Tuning a minibinder against the thioester hydrolase YbgC

The target is the acyl-CoA thioester hydrolase YbgC from Planctomycetota, possibly a single domain of it: MTKRKLQNSICETQIIPRYSETDQGGIVHNSVYSIYFEIGRTELLRENGMAYSFLEENNCRMVVAEIQVKFRKPAYYDQKLTLRTECTNVTKAKIEHTYTLFRDDTKVTVAEGKTIVACVDGEGKPVKIPDFLYPAD

The starting design is a 65-residue minibinder: MKTSLFWDGDKLILRIEGDSEDLRGYNPNVSVRRMIMEVEINDPADLEYAERIRRQAERLFGRRR

Predicted starting complex, target first:
Amino acid sequence: MTKRKLQNSICETQIIPRYSETDQGGIVHNSVYSIYFEIGRTELLRENGMAYSFLEENNCRMVVAEIQVKFRKPAYYDQKLTLRTECTNVTKAKIEHTYTLFRDDTKVTVAEGKTIVACVDGEGKPVKIPDFLYPAD
Amino acid sequence: MKTSLFWDGDKLILRIEGDSEDLRGYNPNVSVRRMIMEVEINDPADLEYAERIRRQAERLFGRRR
């Protein structure tokens, strides 16, 4: 139990933008990409057998310290996209993830991103990244 | 909100930066300290998209005084 590690550092998730996520021209609003990235991080954990409740049981709530988004092409309502999420670096202070959002049909990159995530306890105090969030050897 | 337009090698980049003071109106539940948005501009369609992103960012980050 105490030796659990992140077995998979990469996850692909299907994203289909909804009308409420787009502006009048049907283009996904820039603020929505942070939600897509959160979905990617959540699914990455789930594929490693770690529901959010497991993190809470281990005194860890993820909070986002930084979001970077590189917009390459517009994404549109009802367009089938894939979000590739990768956990690229873990230290005692932070977890880094990268993101690539691309069209399913053409594989054209729509956006790229990076987040820096920290852990806090139930009182909001920063804590060290738990060992189970580190990649397995 | 801080906006810059610059060459990174042969790539034209529009960069928009906001910090936690700018972001409070958008996401009060997440302690985001910094948000960085970039658009790489290679053709005329990219210019139109970059301007749309810039206008959206003004609404996202709100007013600064």

The target's site centers on a strand running from Val64 to Phe71, followed by a loop carrying Lys73 and Pro74. Nearby lie Asp23, Ile27 and His29 in a loop, and Asn30 and Ser31 in a helix. The binder lays its third strand along the target's strand and rests its second helix on the neighboring surface.

All structures and binding effects here are computed, not measured. Each mutant is built on and compared with the template, the best design so far. Mutations are always in the binder.

What do arginine 52 to tyrosine and leucine 60 to methionine do? Both sit in the second helix, where Arg52 forms a salt bridge with target Asp23 and leans on Ile27, and Leu60 grazes target Asn30 and Ser31.

Prediction: The mutant is expected to bind about as well as the template, which stays. Tyr52 hydrogen bonds to Asp23 and keeps the Ile27 contact, plausibly a fair exchange for the salt bridge. Met60 settles against target Ser31.

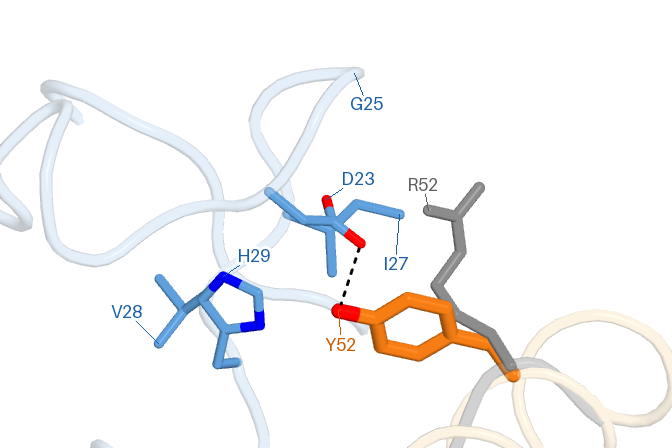
Arginine 52 to tyrosine near target Asp23, Ile27 and His29, with the old side chain gray, the new one orange and target residues blue. Each close-up shows one of several predicted models, with close polar atoms joined by dashes; the description keeps to bonds found in a majority of the models.

How about valine 30 to leucine with arginine 59 to histidine? Val30, in a loop, rests on target Val64, while Arg59, in the second helix, brushes target His29.

Prediction: Expected binding is essentially unchanged, and the template stays. Neither new residue holds a contact, suggesting that the old ones contribute little.

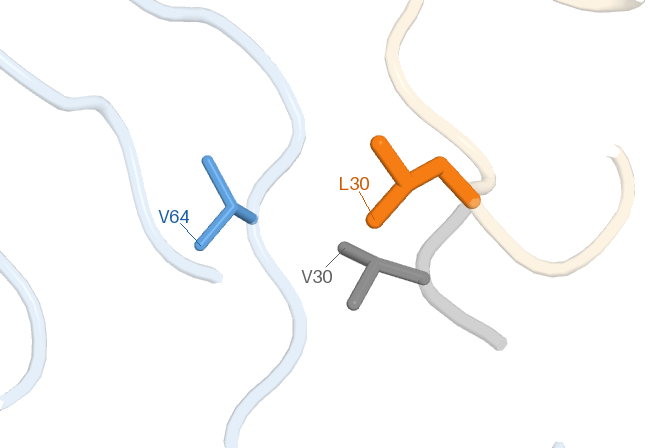
Valine 30 to leucine beside target Val64.

What if methionine 37 to tyrosine joins arginine 52 to tyrosine and leucine 60 to methionine? Met37, on the third strand, lies against target Asn30 and Phe71.

Prediction: This is expected to be a stronger binder, and all three mutations enter the template. Tyr37 hydrogen bonds to target Asn30 and touches Val69 as well as Phe71, while binder Asp43 gains a salt bridge to target Lys73. The other two mutations are neutral as a pair, so Tyr37 probably makes the difference, with a ring for the greasy residues and a hydroxyl for the polar one.

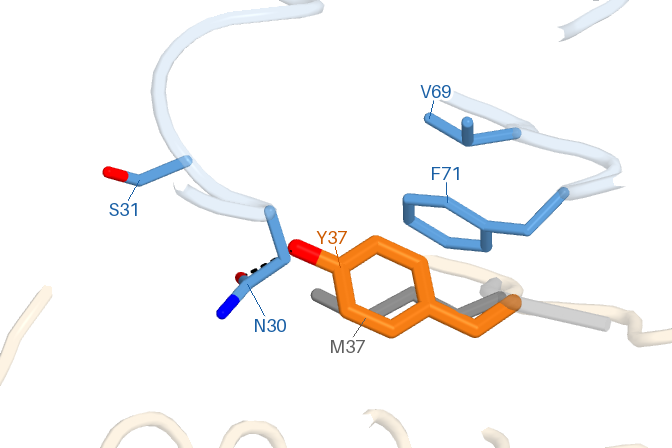
Methionine 37 to tyrosine among target Asn30, Val69 and Phe71.

What happens with serine 31 to threonine and glutamine 56 to glutamate? The binder's loop residue Ser31 hydrogen bonds to the backbone of target Val64, and Gln56, in the second helix, now only skims target Asn30.

Prediction: A weaker binder is expected. Thr31 takes over the backbone bond that binder Val32 made with Val64, and Glu56 sits near the like charge of target Asp23. Either could be costly.

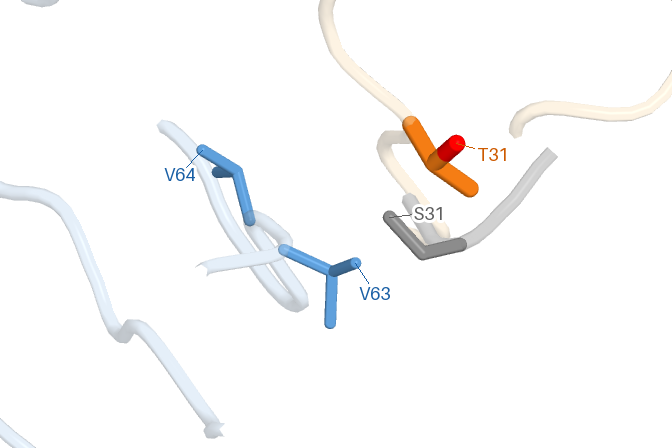
Serine 31 to threonine beside target Val63 and Val64.

And glutamine 56 to glutamate with glycine 25 to asparagine? Gly25, in the first helix, has no lasting target contact.

Prediction: This pair is expected to give a stronger binder, and both are carried forward. Asn25 stays off the target and Glu56 only skims Asn30, so the contacts do not explain the gain.

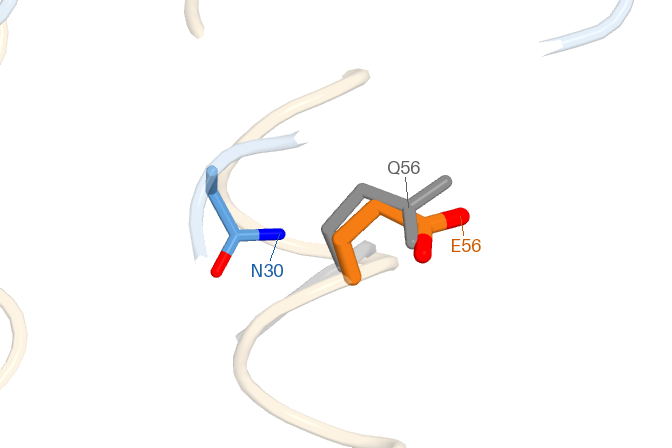
Glutamine 56 to glutamate near target Asn30.

How does serine 31 to threonine fare with serine 4 to threonine? Binder Ser31 now touches target Val63 besides bonding to Val64, while Ser4, on the first strand, is off the interface.

Prediction: The mutant is expected to be a weaker binder. Thr31 only grazes Val64 and Thr4 makes no contact. The looser loop contact may matter, but the effects cannot be separated.

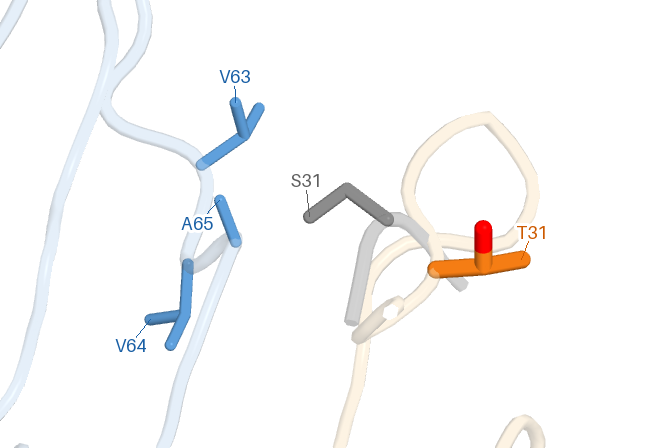
Serine 31 to threonine near target Val63, Val64 and Ala65.

What about asparagine 29 to leucine and glutamate 48 to alanine? Asn29, in a loop, brushes target Val64, and Glu48, in the second helix, has no steady partner.

Prediction: Expect a weaker binder. Neither replacement engages the target. The bond from Tyr37 to target Asn30 and the bridge from Asp43 to target Lys73 disappear, hinting at an indirect effect.

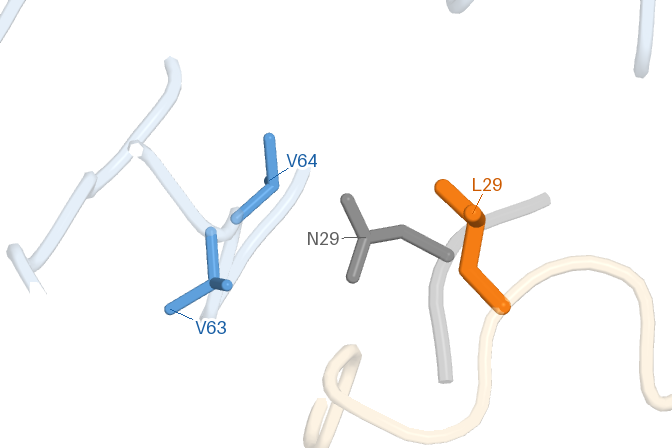
Asparagine 29 to leucine near target Val63 and Val64.

What does serine 31 to threonine do alongside arginine 65 to glutamine? Ser31 still meets target Val63 and Val64, and Arg65, the binder's last residue, is off the interface.

Prediction: The expected result is a weaker binder. Thr31 loses serine's hydrogen bond and makes only glancing contact with both valines, while Gln65 stays free.

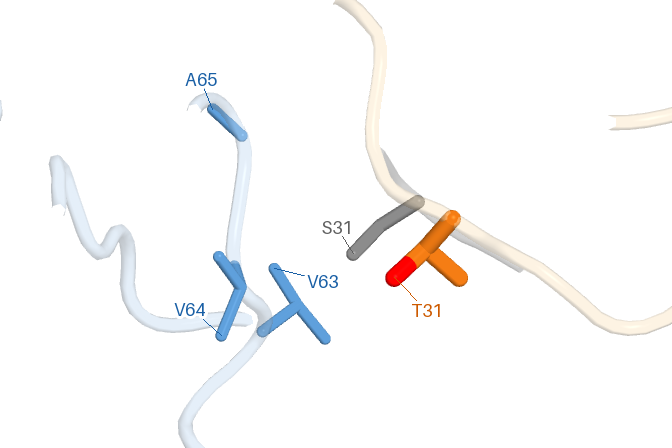
Serine 31 to threonine opposite target Val63, Val64 and Ala65.

What follows from valine 32 to serine, isoleucine 36 to glutamine and valine 39 to leucine? Val32, in the loop, lies on target Val64 and Ile67. On the third strand, Ile36 pairs with the backbone of target Ile67 and Val69 and touches Gln68, and Val39 meets target Phe71.

Prediction: This is expected to be a much weaker binder, and no reliable bound arrangement emerges. Branched hydrophobic residues like valine and isoleucine favor extended backbones, so losing three may undermine both pairing and packing.

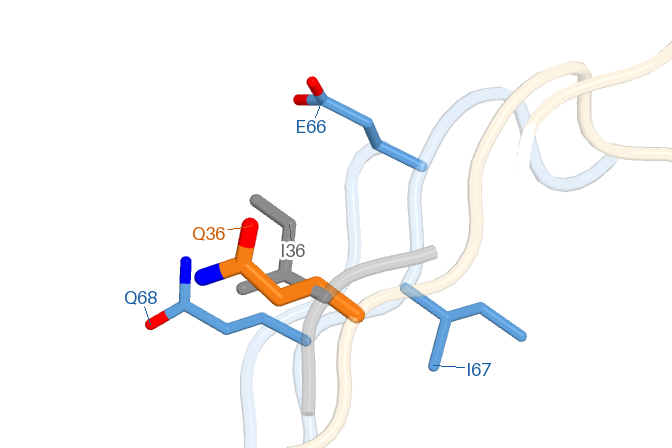
Isoleucine 36 to glutamine opposite target Glu66, Ile67 and Gln68.

What about glycine 18 to methionine with serine 31 to threonine? Gly18, on the second strand, has no steady target contact, whereas Ser31 has its contacts with target Val63 and Val64.

Prediction: A much stronger binder is expected, and both mutations join the template. Met18 stays off the target, Thr31 just grazes Val64, and Met60 now rests on target His29. These contacts hardly explain so large a gain. Since Thr31 otherwise appears in losing mutants, Met18 may help by firming up the fold, but it is never tested alone.

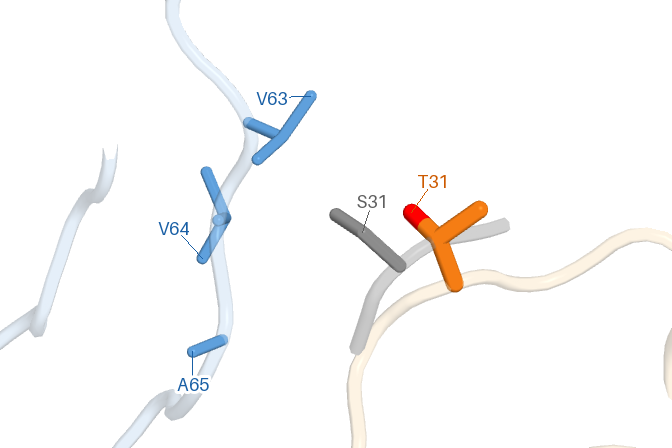
Serine 31 to threonine alongside target Val63, Val64 and Ala65.

What do tyrosine 37 to valine and aspartate 43 to glutamate do? Tyr37 bonds to target Asn30 and touches Val69 and Phe71, and Asp43, in a loop, pairs with target Lys73.

Prediction: The mutant is expected to be a far weaker binder. Glu43 keeps the salt bridge, but Val37 reaches only Phe71, making the lost tyrosine the likelier cause.

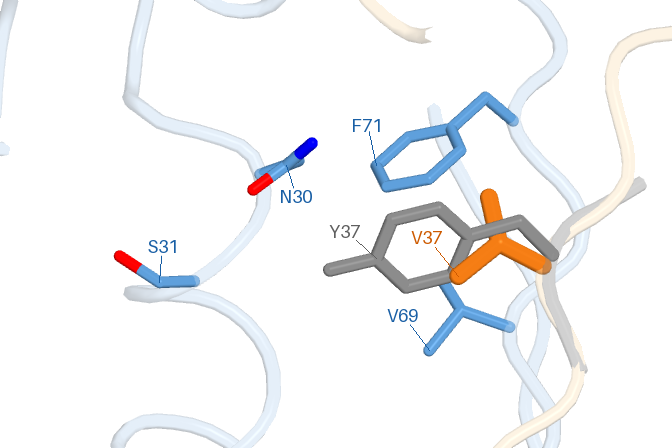
Tyrosine 37 to valine near target Asn30, Val69 and Phe71.

How about arginine 33 to isoleucine, arginine 34 to phenylalanine and methionine 35 to alanine? At the entry to the third strand, Arg33 pairs with the backbone of target Ala65, Arg34 forms a salt bridge with target Glu66, and Met35 covers target Ile67.

Prediction: A much weaker binder is the expectation. Phe34 keeps its backbone bonds but cannot offer Glu66 a charge, Ile33 loses its pairing, and Ala35 scarcely reaches Ile67. The damage is probably shared.

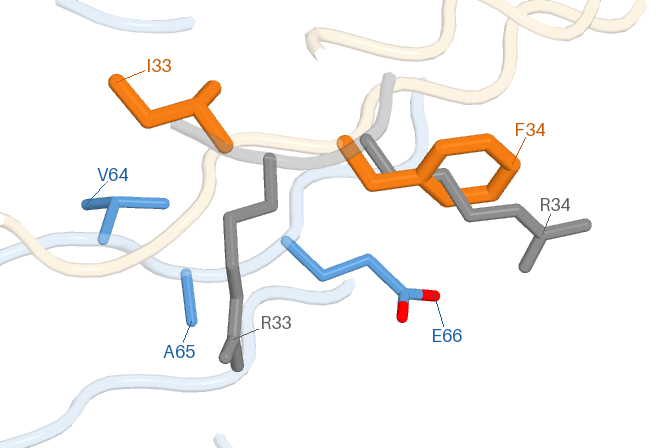
Arginine 34 to phenylalanine and arginine 33 to isoleucine opposite target Val64, Ala65 and Glu66.

What if arginine 33 to isoleucine comes with isoleucine 36 to histidine and tyrosine 49 to glutamine? Arg33 and Ile36 pair with the target's strand, and Tyr49, in the second helix, spans target Phe71, Lys73 and Pro74.

Prediction: This is expected to be a far weaker binder. The pairing survives and His36 adds a hydrogen bond to target Gln68, but Gln49 leaves Phe71. Tyr37 and Asp43 also lose their polar bonds. Removing a ring from Phe71 is one plausible cause.

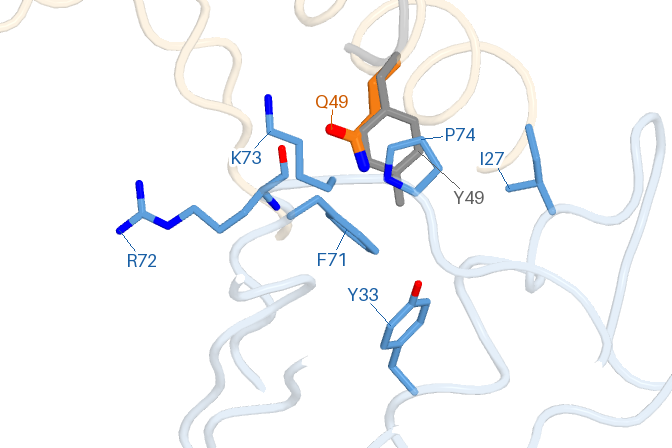
Tyrosine 49 to glutamine near target Phe71, Lys73 and Pro74.

What comes of tyrosine 37 to leucine and glutamate 56 to asparagine? Tyr37 hydrogen bonds to target Asn30, and Glu56 now does so to target His29.

Prediction: Together they are expected to make a weaker binder. Leu37 still touches target Val69 and Phe71, and Asn56 touches His29, but both hydrogen bonds go. Leucine's retained packing may be why this loss is milder than with valine.

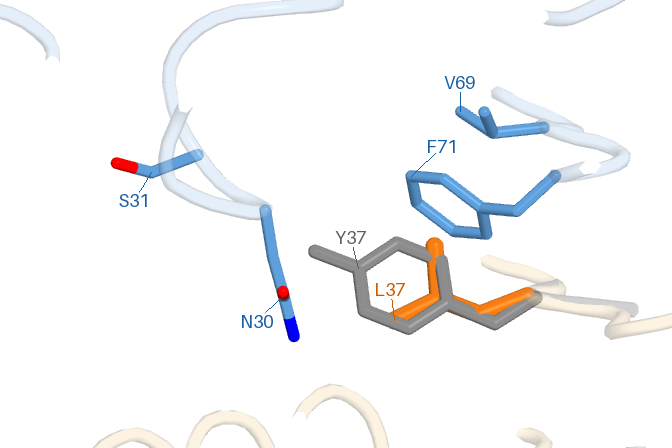
Tyrosine 37 to leucine among target Asn30, Val69 and Phe71.

What about isoleucine 36 to leucine, arginine 59 to isoleucine and methionine 60 to proline? Ile36 touches target Gln68, while Arg59 brushes target His29 and Met60 rests on it.

Prediction: The expected binder is much weaker. Leu36 preserves the old contacts, but both helix positions leave the target, and Arg34 loses its bridge to target Glu66. Proline, which disrupts helices, is a natural suspect.

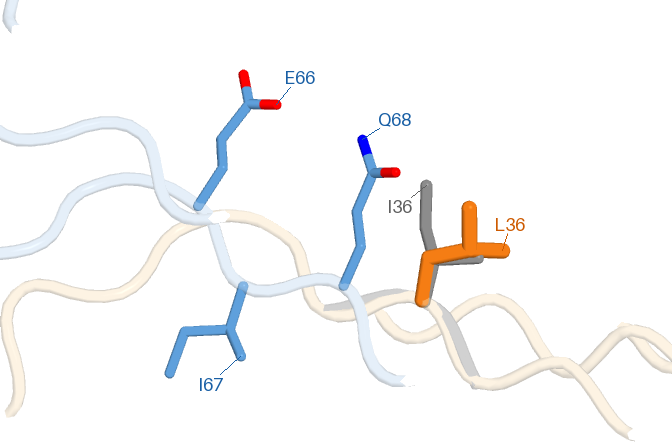
Isoleucine 36 to leucine opposite target Glu66, Ile67 and Gln68.

How do tyrosine 37 to serine and methionine 60 to asparagine fare? The old residues sit against target Asn30, Val69 and Phe71, and against target His29, respectively.

Prediction: This mutant is expected to be a much weaker binder. Ser37 touches only Phe71, its hydroxyl apparently too close to the backbone to reach Asn30, and Asn60 leaves His29.

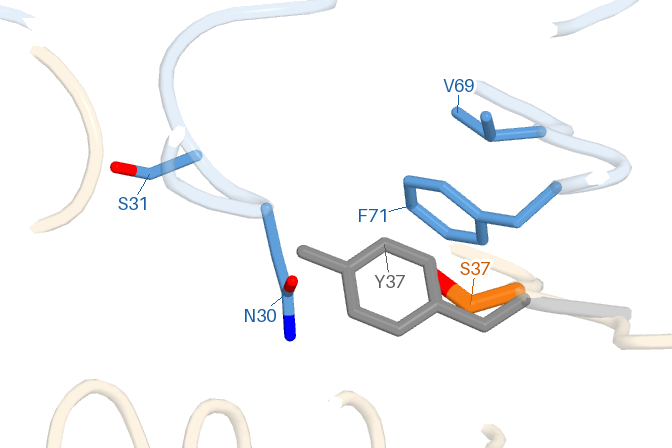
Tyrosine 37 to serine near target Asn30, Val69 and Phe71.

What happens with methionine 35 to aspartate and methionine 60 to leucine? Met35 covers target Ile67, and Met60 meets target His29.

Prediction: Expect a far weaker binder. Asp35 hardly touches Ile67, Leu60 only grazes target Ser31, and binder Val32 and Arg33 lose their grip on the target's strand. A charge beside hydrophobic Ile67 may be loosening that end of the interface.

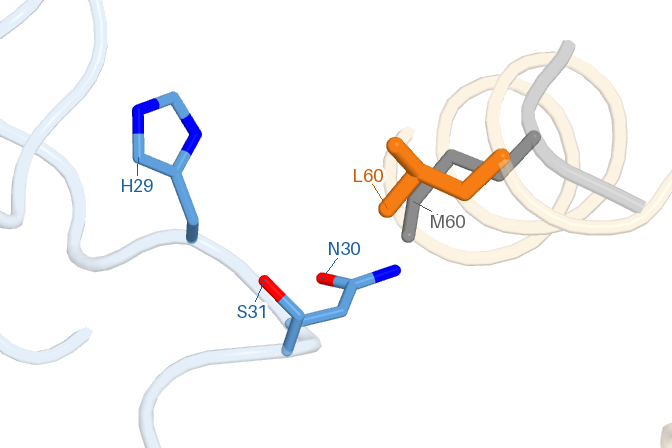
Methionine 60 to leucine near target His29, Asn30 and Ser31.

What do aspartate 46 to tyrosine and methionine 60 to phenylalanine do? Asp46, in the second helix, forms a salt bridge with target Lys73, and Met60 lies on target His29.

Prediction: A much weaker binder is expected. Tyr46 lies against target Lys73 and Pro74, but the lysine loses its bridges to both positions 43 and 46, and Phe60 finds no steady contact. Ring packing seems a poor substitute for charge pairing here.

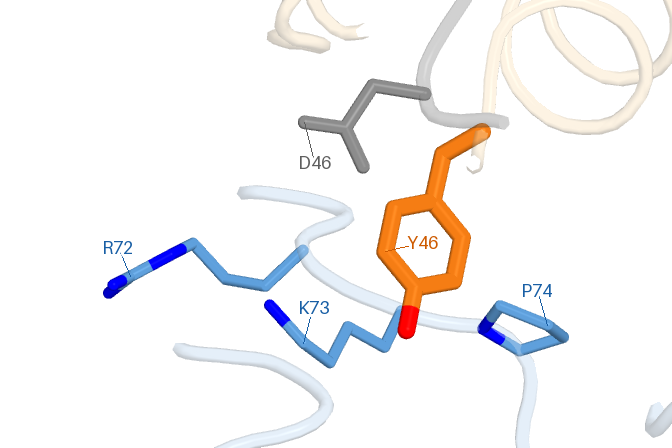
Aspartate 46 to tyrosine beside target Arg72, Lys73 and Pro74.

The best design carries Met18, Asn25, Thr31, Tyr37, Tyr52, Glu56 and Met60. It has a confidently modelled interface and is expected to be a much stronger binder than the start: MKTSLFWDGDKLILRIEMDSEDLRNYNPNVTVRRMIYEVEINDPADLEYAEYIRREAERMFGRRR

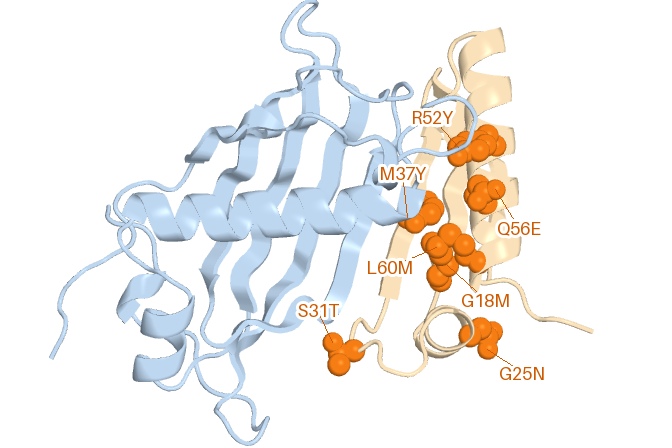
The final complex, with the target pale blue, the binder pale orange and side chains that differ from the start as orange spheres.

The predictions favor a binder that pairs its backbone, from Arg33 to Glu38, with the target's strand. Along it they favor hydrophobic Val32 and Met35 against target Val64 and Ile67, and positive Arg34 opposite target Glu66. Binder Tyr37, Val39, Tyr49 and Ile53 surround target Phe71, and the best-supported choice is tyrosine at 37, which also bonds to target Asn30.

At the edges, the predictions favor acids at binder positions 43 and 46 for target Lys73, a hydrogen bond donor at 52 for target Asp23, and Glu56 and Met60 beside target His29. They disfavor shrinking Tyr37 or Tyr49, putting small or polar residues against Ile67, removing the charge pairs at Glu66 and Lys73, and placing proline in the second helix, though each of these is tested only alongside other mutations.